The site on 1-deoxy-D-xylulose-5-phosphate reductoisomerase from Bacteroides pyogenes posed a problem of mixed chemistry: its helices expose leucine, valine, methionine and tyrosine right beside acidic and basic side chains. A 71-residue minibinder was mutated against this surface. Every structure here was predicted, and every binding outcome was inferred from those predictions without measurement.

Target sequence: MNIEDHKKKKQIAILGSTGSIGTQALQVVEEHPDLYEVYALTANNRVESLIAQARKFQPEVVVIANEDKYAGLKEALNDMPVKVYAGMDALCQVVEAAPIDIVLTAMVGYAGLKPTMSAIRAGKAIALANKETLVVAGELVNELAQQYRTPILPSIRSIPPFSSVWSVSLEIR

Starting binder: MDFLTAMRAMLKKIARKSPELRKTGETLLKQAEEYIEEYESKGNKKEVEEGMKDFEELFEVLKKRYEKLQQ

Modelled complex:
Amino acid sequence: MNIEDHKKKKQIAILGSTGSIGTQALQVVEEHPDLYEVYALTANNRVESLIAQARKFQPEVVVIANEDKYAGLKEALNDMPVKVYAGMDALCQVVEAAPIDIVLTAMVGYAGLKPTMSAIRAGKAIALANKETLVVAGELVNELAQQYRTPILPSIRSIPPFSSVWSVSLEIR
Amino acid sequence: MDFLTAMRAMLKKIARKSPELRKTGETLLKQAEEYIEEYESKGNKKEVEEGMKDFEELFEVLKKRYEKLQQ
């Protein structure tokens, strides 16, 4: 019965799932349901997009950073077994969840930095999608993660099949 | 001297001597300033202290990289 270990899907949390980078990451997940599963989806303000993503991907958790959007998000998803949280403290706590294997950082600026630091300190593998669209100083974040002995994916491109999505974005000039 | 004052002084030095670190340093400072101003205006002292620790860690990484470039 237990001769073969079951193949465990990588559990992914996406910081900024409703933006262009987060949406591209979800396309990769959708194309490879045998490899990846979405544990957490997050957005800053785009509550309607987050609702649509939650219905499609059925994550365990959704977080809306803008606390004013909590009530609408909670009501819209009350028919689903998804946990709904709001605020920066919730973002930081969700990325620490034990089931999560990889945190993809697709949020820009301050809103992405704090939960990324929490994920680093929790030892999660970090995927930085793009220096220009991510937390400040992605190279500094990578170096800090190494100091915490956090597994580092230098970019999402080092995770097949995510590499094909980001490669196309970089090749278009 | 407070943290932001130290960061500004070091950023001026970095920007003059290392163009490749200038954008990174200016972005880090701007985000730190915006974060601190936002949470101070709300009176949320605990959040300011915790966010400052995050920015301090990143600032130390930047400073060490700059120091290596000077060697």
């Amino acid at each position: 019965m237990n001769i073969e270990d079951h193949k465990k899907k990588k559990q992914i949390a996406i910081l900024g799932s409703t933006g262009s980078i987060g949406t591209q990451a979800l396309q990769v997940v959708e194309e490879h349901p045998d490899l990846y599963e979405v544990y957490a989806l997050t957005a800053n303000n785009r509550v309607e997009s987050l609702i649509a993503q939650a219905r499609k991907f059925q994550p365990e958790v959704v977080v809306i950073a803008n606390e004013d959007k909590y009530a609408g998000l909670k009501e819209a998803l009350n028919d689903m077994p998804v946990k709904v949280y709001a605020g920066m403290d919730a973002l930081c706590q969700v990325v620490e969840a034990a089931p999560i294997d990889i945190v993809l950082t697709a949020m820009v600026g301050y809103a992405g930095l704090k939960p990324t630091m929490s994920a680093i300190r929790a030892g999660k593998a970090i995927a930085l999608a793009n220096k220009e669209t991510l937390v400040v100083a992605g190279e500094l974040v990578n170096e800090l993660a190494q100091q915490y002995r956090t597994p580092i994916l230098p970019s999402i491109r080092s995770i097949p099949p995510f590499s094909s999505v980001w490669s196309v974005s970089l090749e278009i000039r | 001297m407070d943290f932001l004052t130290a960061m500004r002084a070091m950023l001026k030095k970095i920007a003059r001597k290392s163009p490749e670190l200038r954008k990174t340093g200016e972005t880090l400072l701007k985000q730190a300033e915006e974060y601190i101003e936002e949470y101070e205006s709300k009176g949320n002292k605990k959040e300011v202290e915790e966010g400052m620790k995050d920015f301090e860690e990143l600032f130390e990484v930047l400073k060490k990289r700059y120091e290596k470039l000077q060697q």

Residues numbered above 71 belong to the target. Initially, binder helix 3 laid F55, L58, V61 and L62 across a patch including target Y110, L113, L140 and L144, while E47, D54, E57 and R65 formed salt bridges. Helix 2 touched Y110, V136 and L140. Each step was compared with its parent, the best design up to then.

Step 1 set E47→M against the parent: predicted binding was stronger. The glutamate had formed a salt bridge with target K114, whereas methionine lay against both K114 and M88. A flexible nonpolar chain probably suited M88 and the hydrocarbon stem of the lysine. M47 was carried forward.

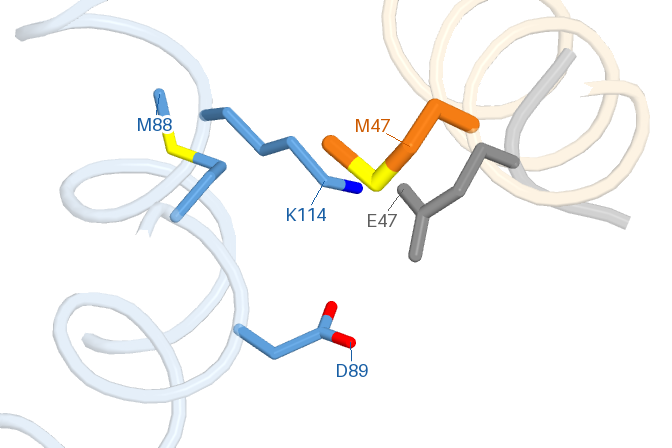
E47→M near target M88, D89 and K114, with the old side chain gray, the new one orange and target residues blue. Dashes in these pictures mark polar contacts in a single prediction; the text counts only contacts that most of the models share.

With F55→L and R65→G in step 2, the binder was predicted to bind far less tightly. F55 had rested on target Y110 and L113, and R65 had paired with E139 and E143. The variant could not be placed reliably and was dropped. Lost aromatic surface, lost charge pairing or a helix loosened by glycine could each have contributed.

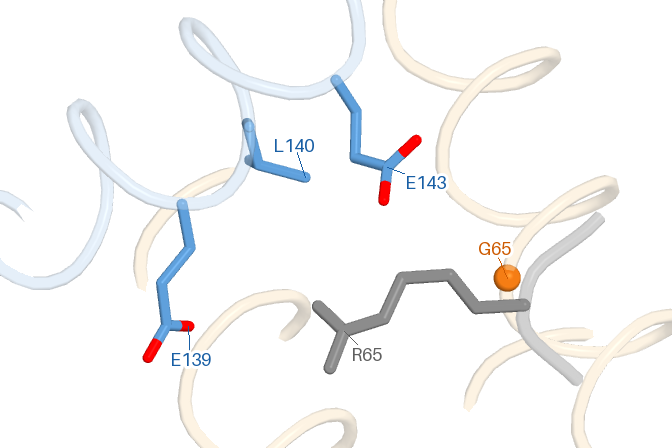
R65→G near target E139, L140 and E143.

When step 3 made T27→N and Y35→T, the binder was expected to bind far better. T27 had grazed target V136 and A137, and N27 held no consistent contact in this model. T35 kept the contact with Y110, which binder Y39 now also reached. A smaller residue at 35 may have let the helix settle differently, but neither mutation was isolated. Both were kept.

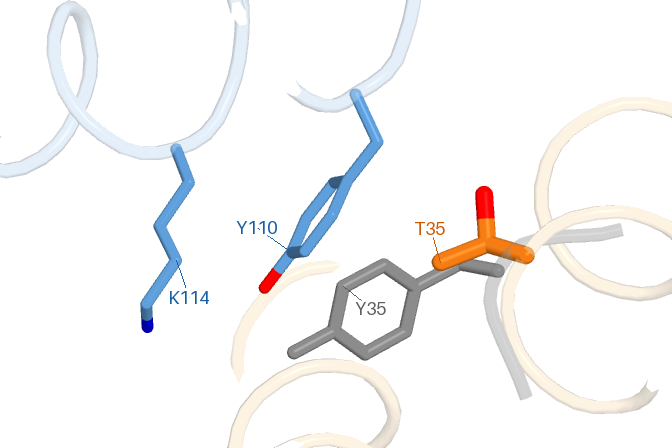
Y35→T near target Y110 and K114.

Step 4 compared L28→W plus L58→A with the parent: computed binding was far weaker. L28 had touched target V136, and L58 had covered L113, M117 and L140. No dependable complex emerged. Alanine may have hollowed the nonpolar center, or tryptophan crowded it, and neither was retained.

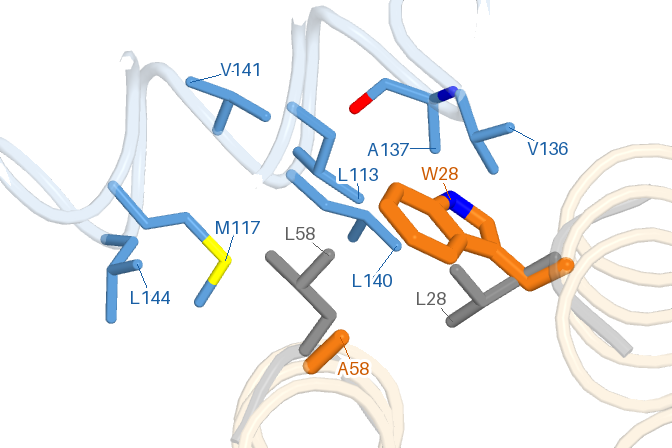
L58→A and L28→W, overlaid on the parent's pose, with target L113, M117, V136, A137, L140, V141 and L144.

With E50→D and K53→Y in step 5, the modelled binder held more tightly. E50 had paired with target K114 but sat near the like charge of D89. The shorter aspartate kept the bridge, avoided D89 and gained a backbone hydrogen bond with Y110. Y53 leaned on R121, where lysine had found no lasting partner. Reduced repulsion and a ring against arginine were both plausible benefits, although binder D54 lost a bridge to K114 and binder K46 approached that positive charge. Both mutations joined the parent.

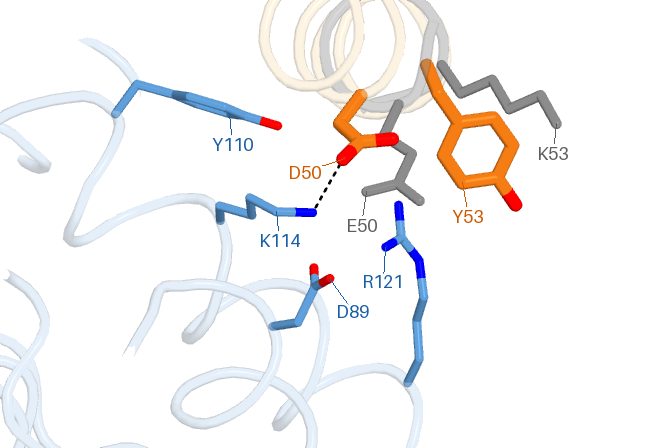
E50→D and K53→Y near target D89, Y110, K114 and R121.

When step 6 made E20→D and T24→Q, the binder was expected to bind about equally well. Position 20, previously disengaged, brought its negative charge near target E139. Q24 preserved threonine's hydrogen bond to E139 but left L140. These changes seemed minor or offsetting, and the parent stayed.

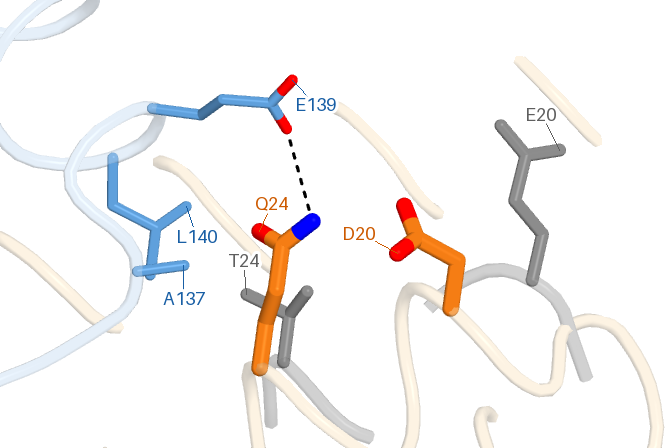
T24→Q and E20→D near target A137, E139 and L140.

Step 7 set T24→I plus Y39→Q against the parent: predicted binding was weaker. Isoleucine still met target L140 but had no hydroxyl for E139, and Q39 gave up tyrosine's light touch on Y110. Either loss could have mattered, and the pair was discarded.

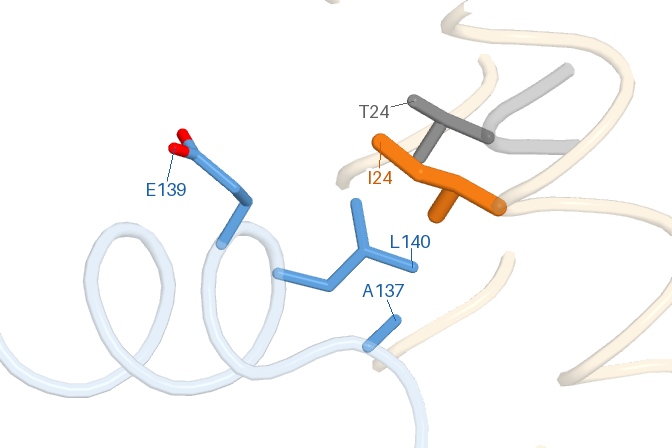
T24→I near target A137, E139 and L140.

With L28→H and V61→I in step 8, the binder was predicted to bind far less tightly. L28 had skimmed target V136, A137 and L140, while V61 had nestled among L140, E143 and L144. The variant had no trustworthy placement and was set aside. A polar ring in nonpolar surroundings or extra bulk at 61 might have disturbed the fit.

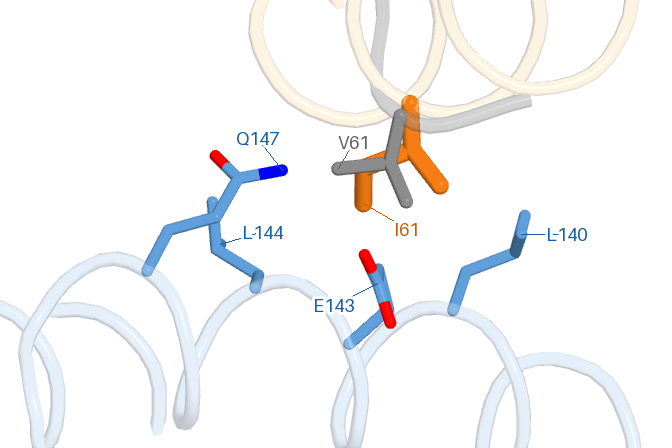
V61→I, overlaid on the parent's pose, with target L140, E143, L144 and Q147.

When step 9 made D54→E alone, the binder was expected to bind far worse. Aspartate had hydrogen-bonded to target Y110, lain against Y110 and M117, and paired with R121. Glutamate kept most of this and added a bridge to K114, but lost the packing on Y110, as well as binder D50's backbone hydrogen bond to it. The extra methylene may have upset a close fit around Y110, though the contacts hardly explained so large a drop. D54 stayed.

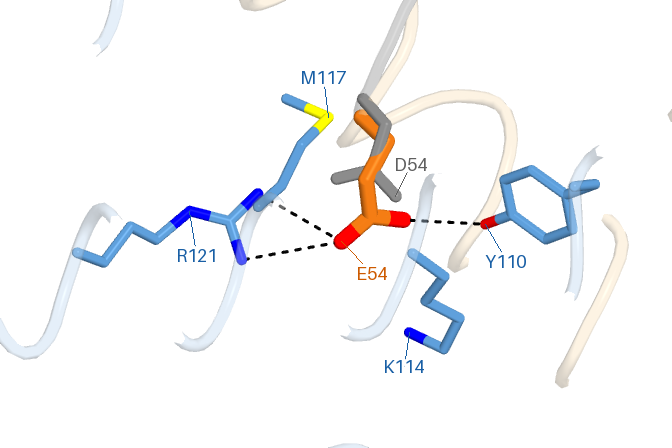
D54→E near target Y110, K114, M117 and R121.

Step 10 compared N27→F plus E57→M with the parent: computed binding was far weaker. N27 touched target V136 in this parent, and phenylalanine extended that to E132 and A137. M57 still lay on M117 and L144 but forfeited glutamate's salt bridge to R121 and hydrogen bond to Y148. Those polar losses were a plausible cause, though F27 could have shared the blame. Neither was kept.

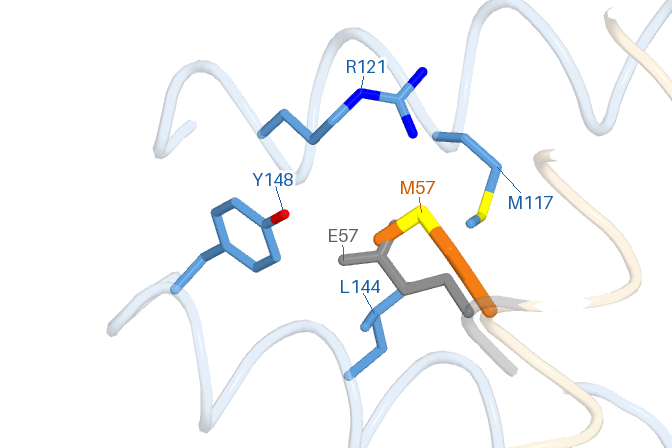
E57→M near target M117, R121, L144 and Y148.

With T24→Q alone in step 11, the modelled binder held about as tightly. Glutamine only brushed target E139 and L140, suggesting that threonine's hydrogen bond and packing there contributed little. The parent was unchanged.

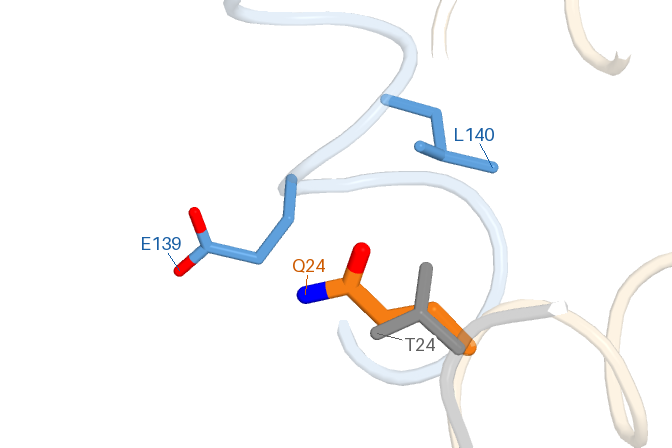
T24→Q near target E139 and L140.

When step 12 made L62→A, the binder was expected to bind far worse. Alanine still reached target L140, but the binder shifted on the target and R65 stopped packing against E139. Leucine's bulk probably propped helix 3 in position, and it was retained.

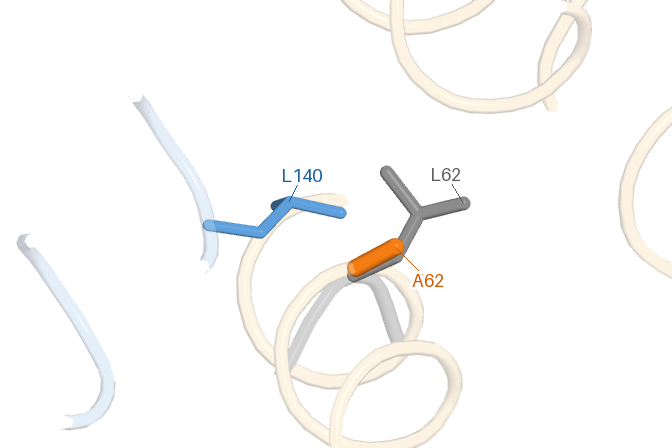
L62→A near target L140.

Step 13 set T24→Q plus K64→G against the parent: predicted binding was roughly equivalent. Q24 touched target L140 without the hydrogen bond to E139. Neither lysine nor glycine at 64 engaged the target, which may explain the tolerance. Neither mutation was adopted.

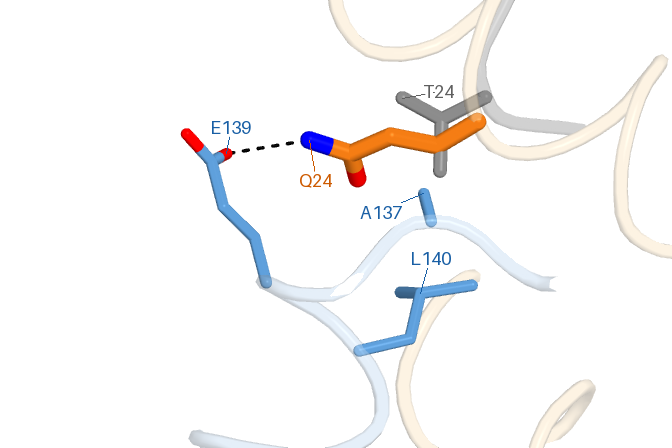
T24→Q near target A137, E139 and L140.

With L28→W and R65→Y in step 14, the binder was predicted to bind far less tightly. L28 had sat at the edge of target V136, A137 and L140, and R65 had lain along E139 and L140, pairing with the acid. No reliable binding mode was found, and the parent stayed. Tryptophan may have been too large, and tyrosine lacked the positive charge, but the effects could not be separated.

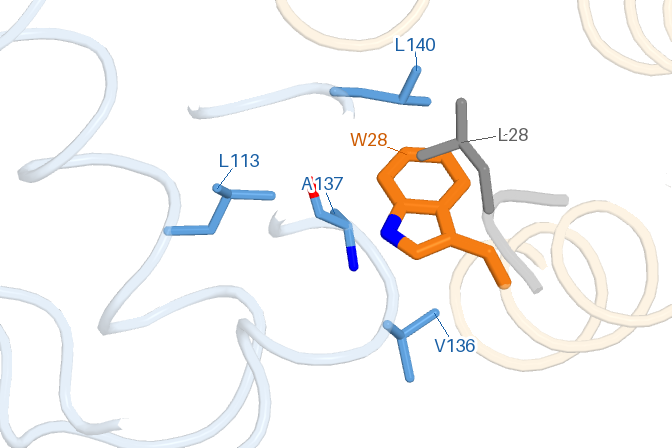
L28→W, overlaid on the parent's pose, with target L113, V136, A137 and L140.

When step 15 made T24→I and Y53→K, the binder was expected to bind about equally well. I24 kept only target L140, and K53 lost the contact with R121. Unless the two effects cancelled, this hinted that E50→D had mattered more in step 5, and Y39→Q in step 7. The parent was retained.

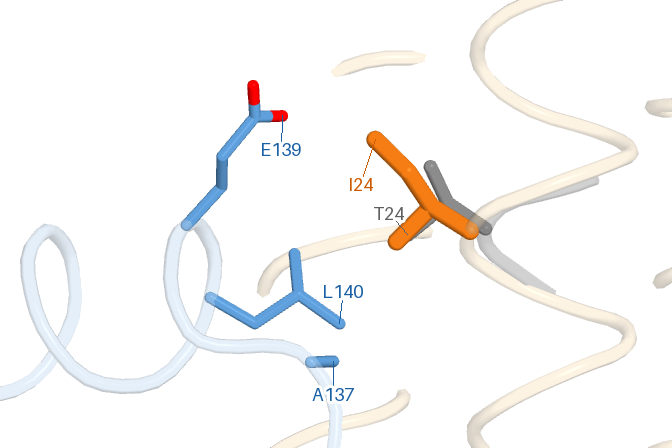
T24→I near target A137, E139 and L140.

Step 16 compared D50→Q plus L62→I with the parent: computed binding was weaker. Q50 preserved the backbone bond with target Y110 but traded the K114 salt bridge for a hydrogen bond. I62 still met L140, while binder R65 no longer packed against E139 or L140. Lost charge or altered branching could have been responsible, and both mutations were dropped.

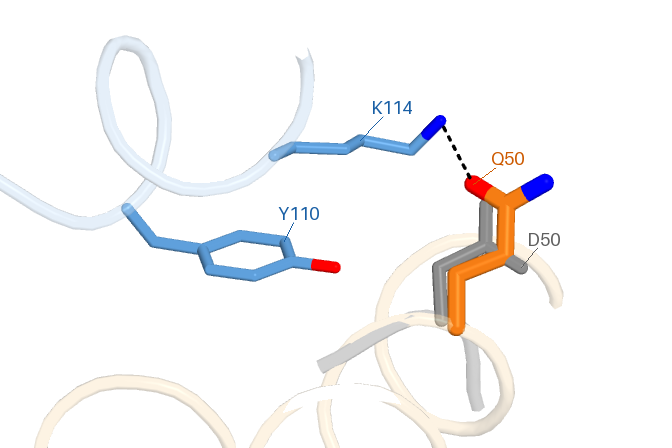
D50→Q near target Y110 and K114.

With T24→S and F55→W in step 17, the modelled binder held about as tightly. Serine stayed on target L140 without bonding to E139. Tryptophan kept Y110 but lost L113, and binder Q31 gained contact with Y110. A larger aromatic ring thus seemed tolerable at 55, but the pair was not adopted.

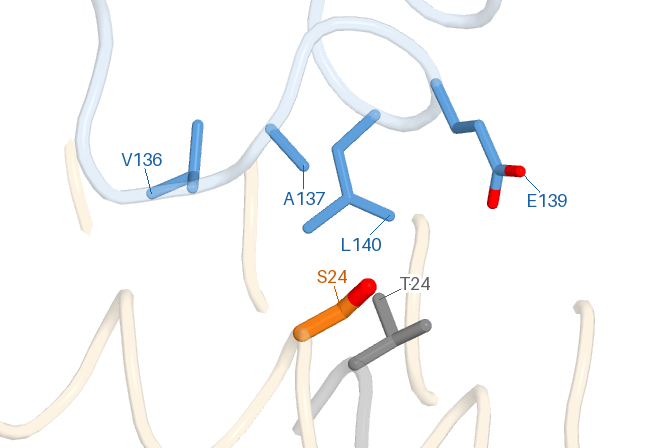
T24→S near target V136, A137, E139 and L140.

The best design overall came from step 5. It carried T27→N, Y35→T, E47→M, E50→D and K53→Y, and was predicted to bind far better than the start.

Final binder: MDFLTAMRAMLKKIARKSPELRKTGENLLKQAEETIEEYESKGNKKMVEDGMYDFEELFEVLKKRYEKLQQ

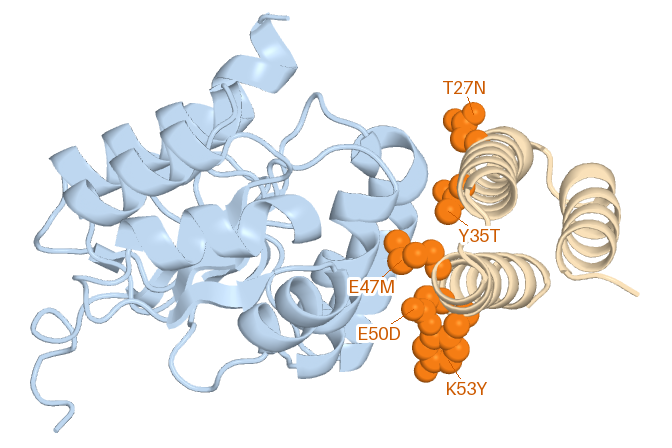
The final complex, with the target pale blue, the binder pale orange and side chains that differ from the start as orange spheres.

The predictions favored a nonpolar stripe on binder helix 3: an aromatic residue at 55 against target Y110, and aliphatic L58, V61 and L62 around L140. The need for bulk at 62 was shown by a single mutation, whereas the evidence for 55, 58, 61 and helix 2's L28 came from pairs. Around that stripe they favored methionine at 47 and aspartate at 50 beside K114, aspartate at 54 and glutamate at 57 facing R121, and arginine at 65 facing E139. On helix 2, N27 and T35 were favored together, while position 24 accepted several side chains.

The predictions argued against lengthening D54 or shrinking L62. With less certainty about the individual causes, they also argued against truncating L58, placing rings at 28, and removing the charges at 50, 57 or 65.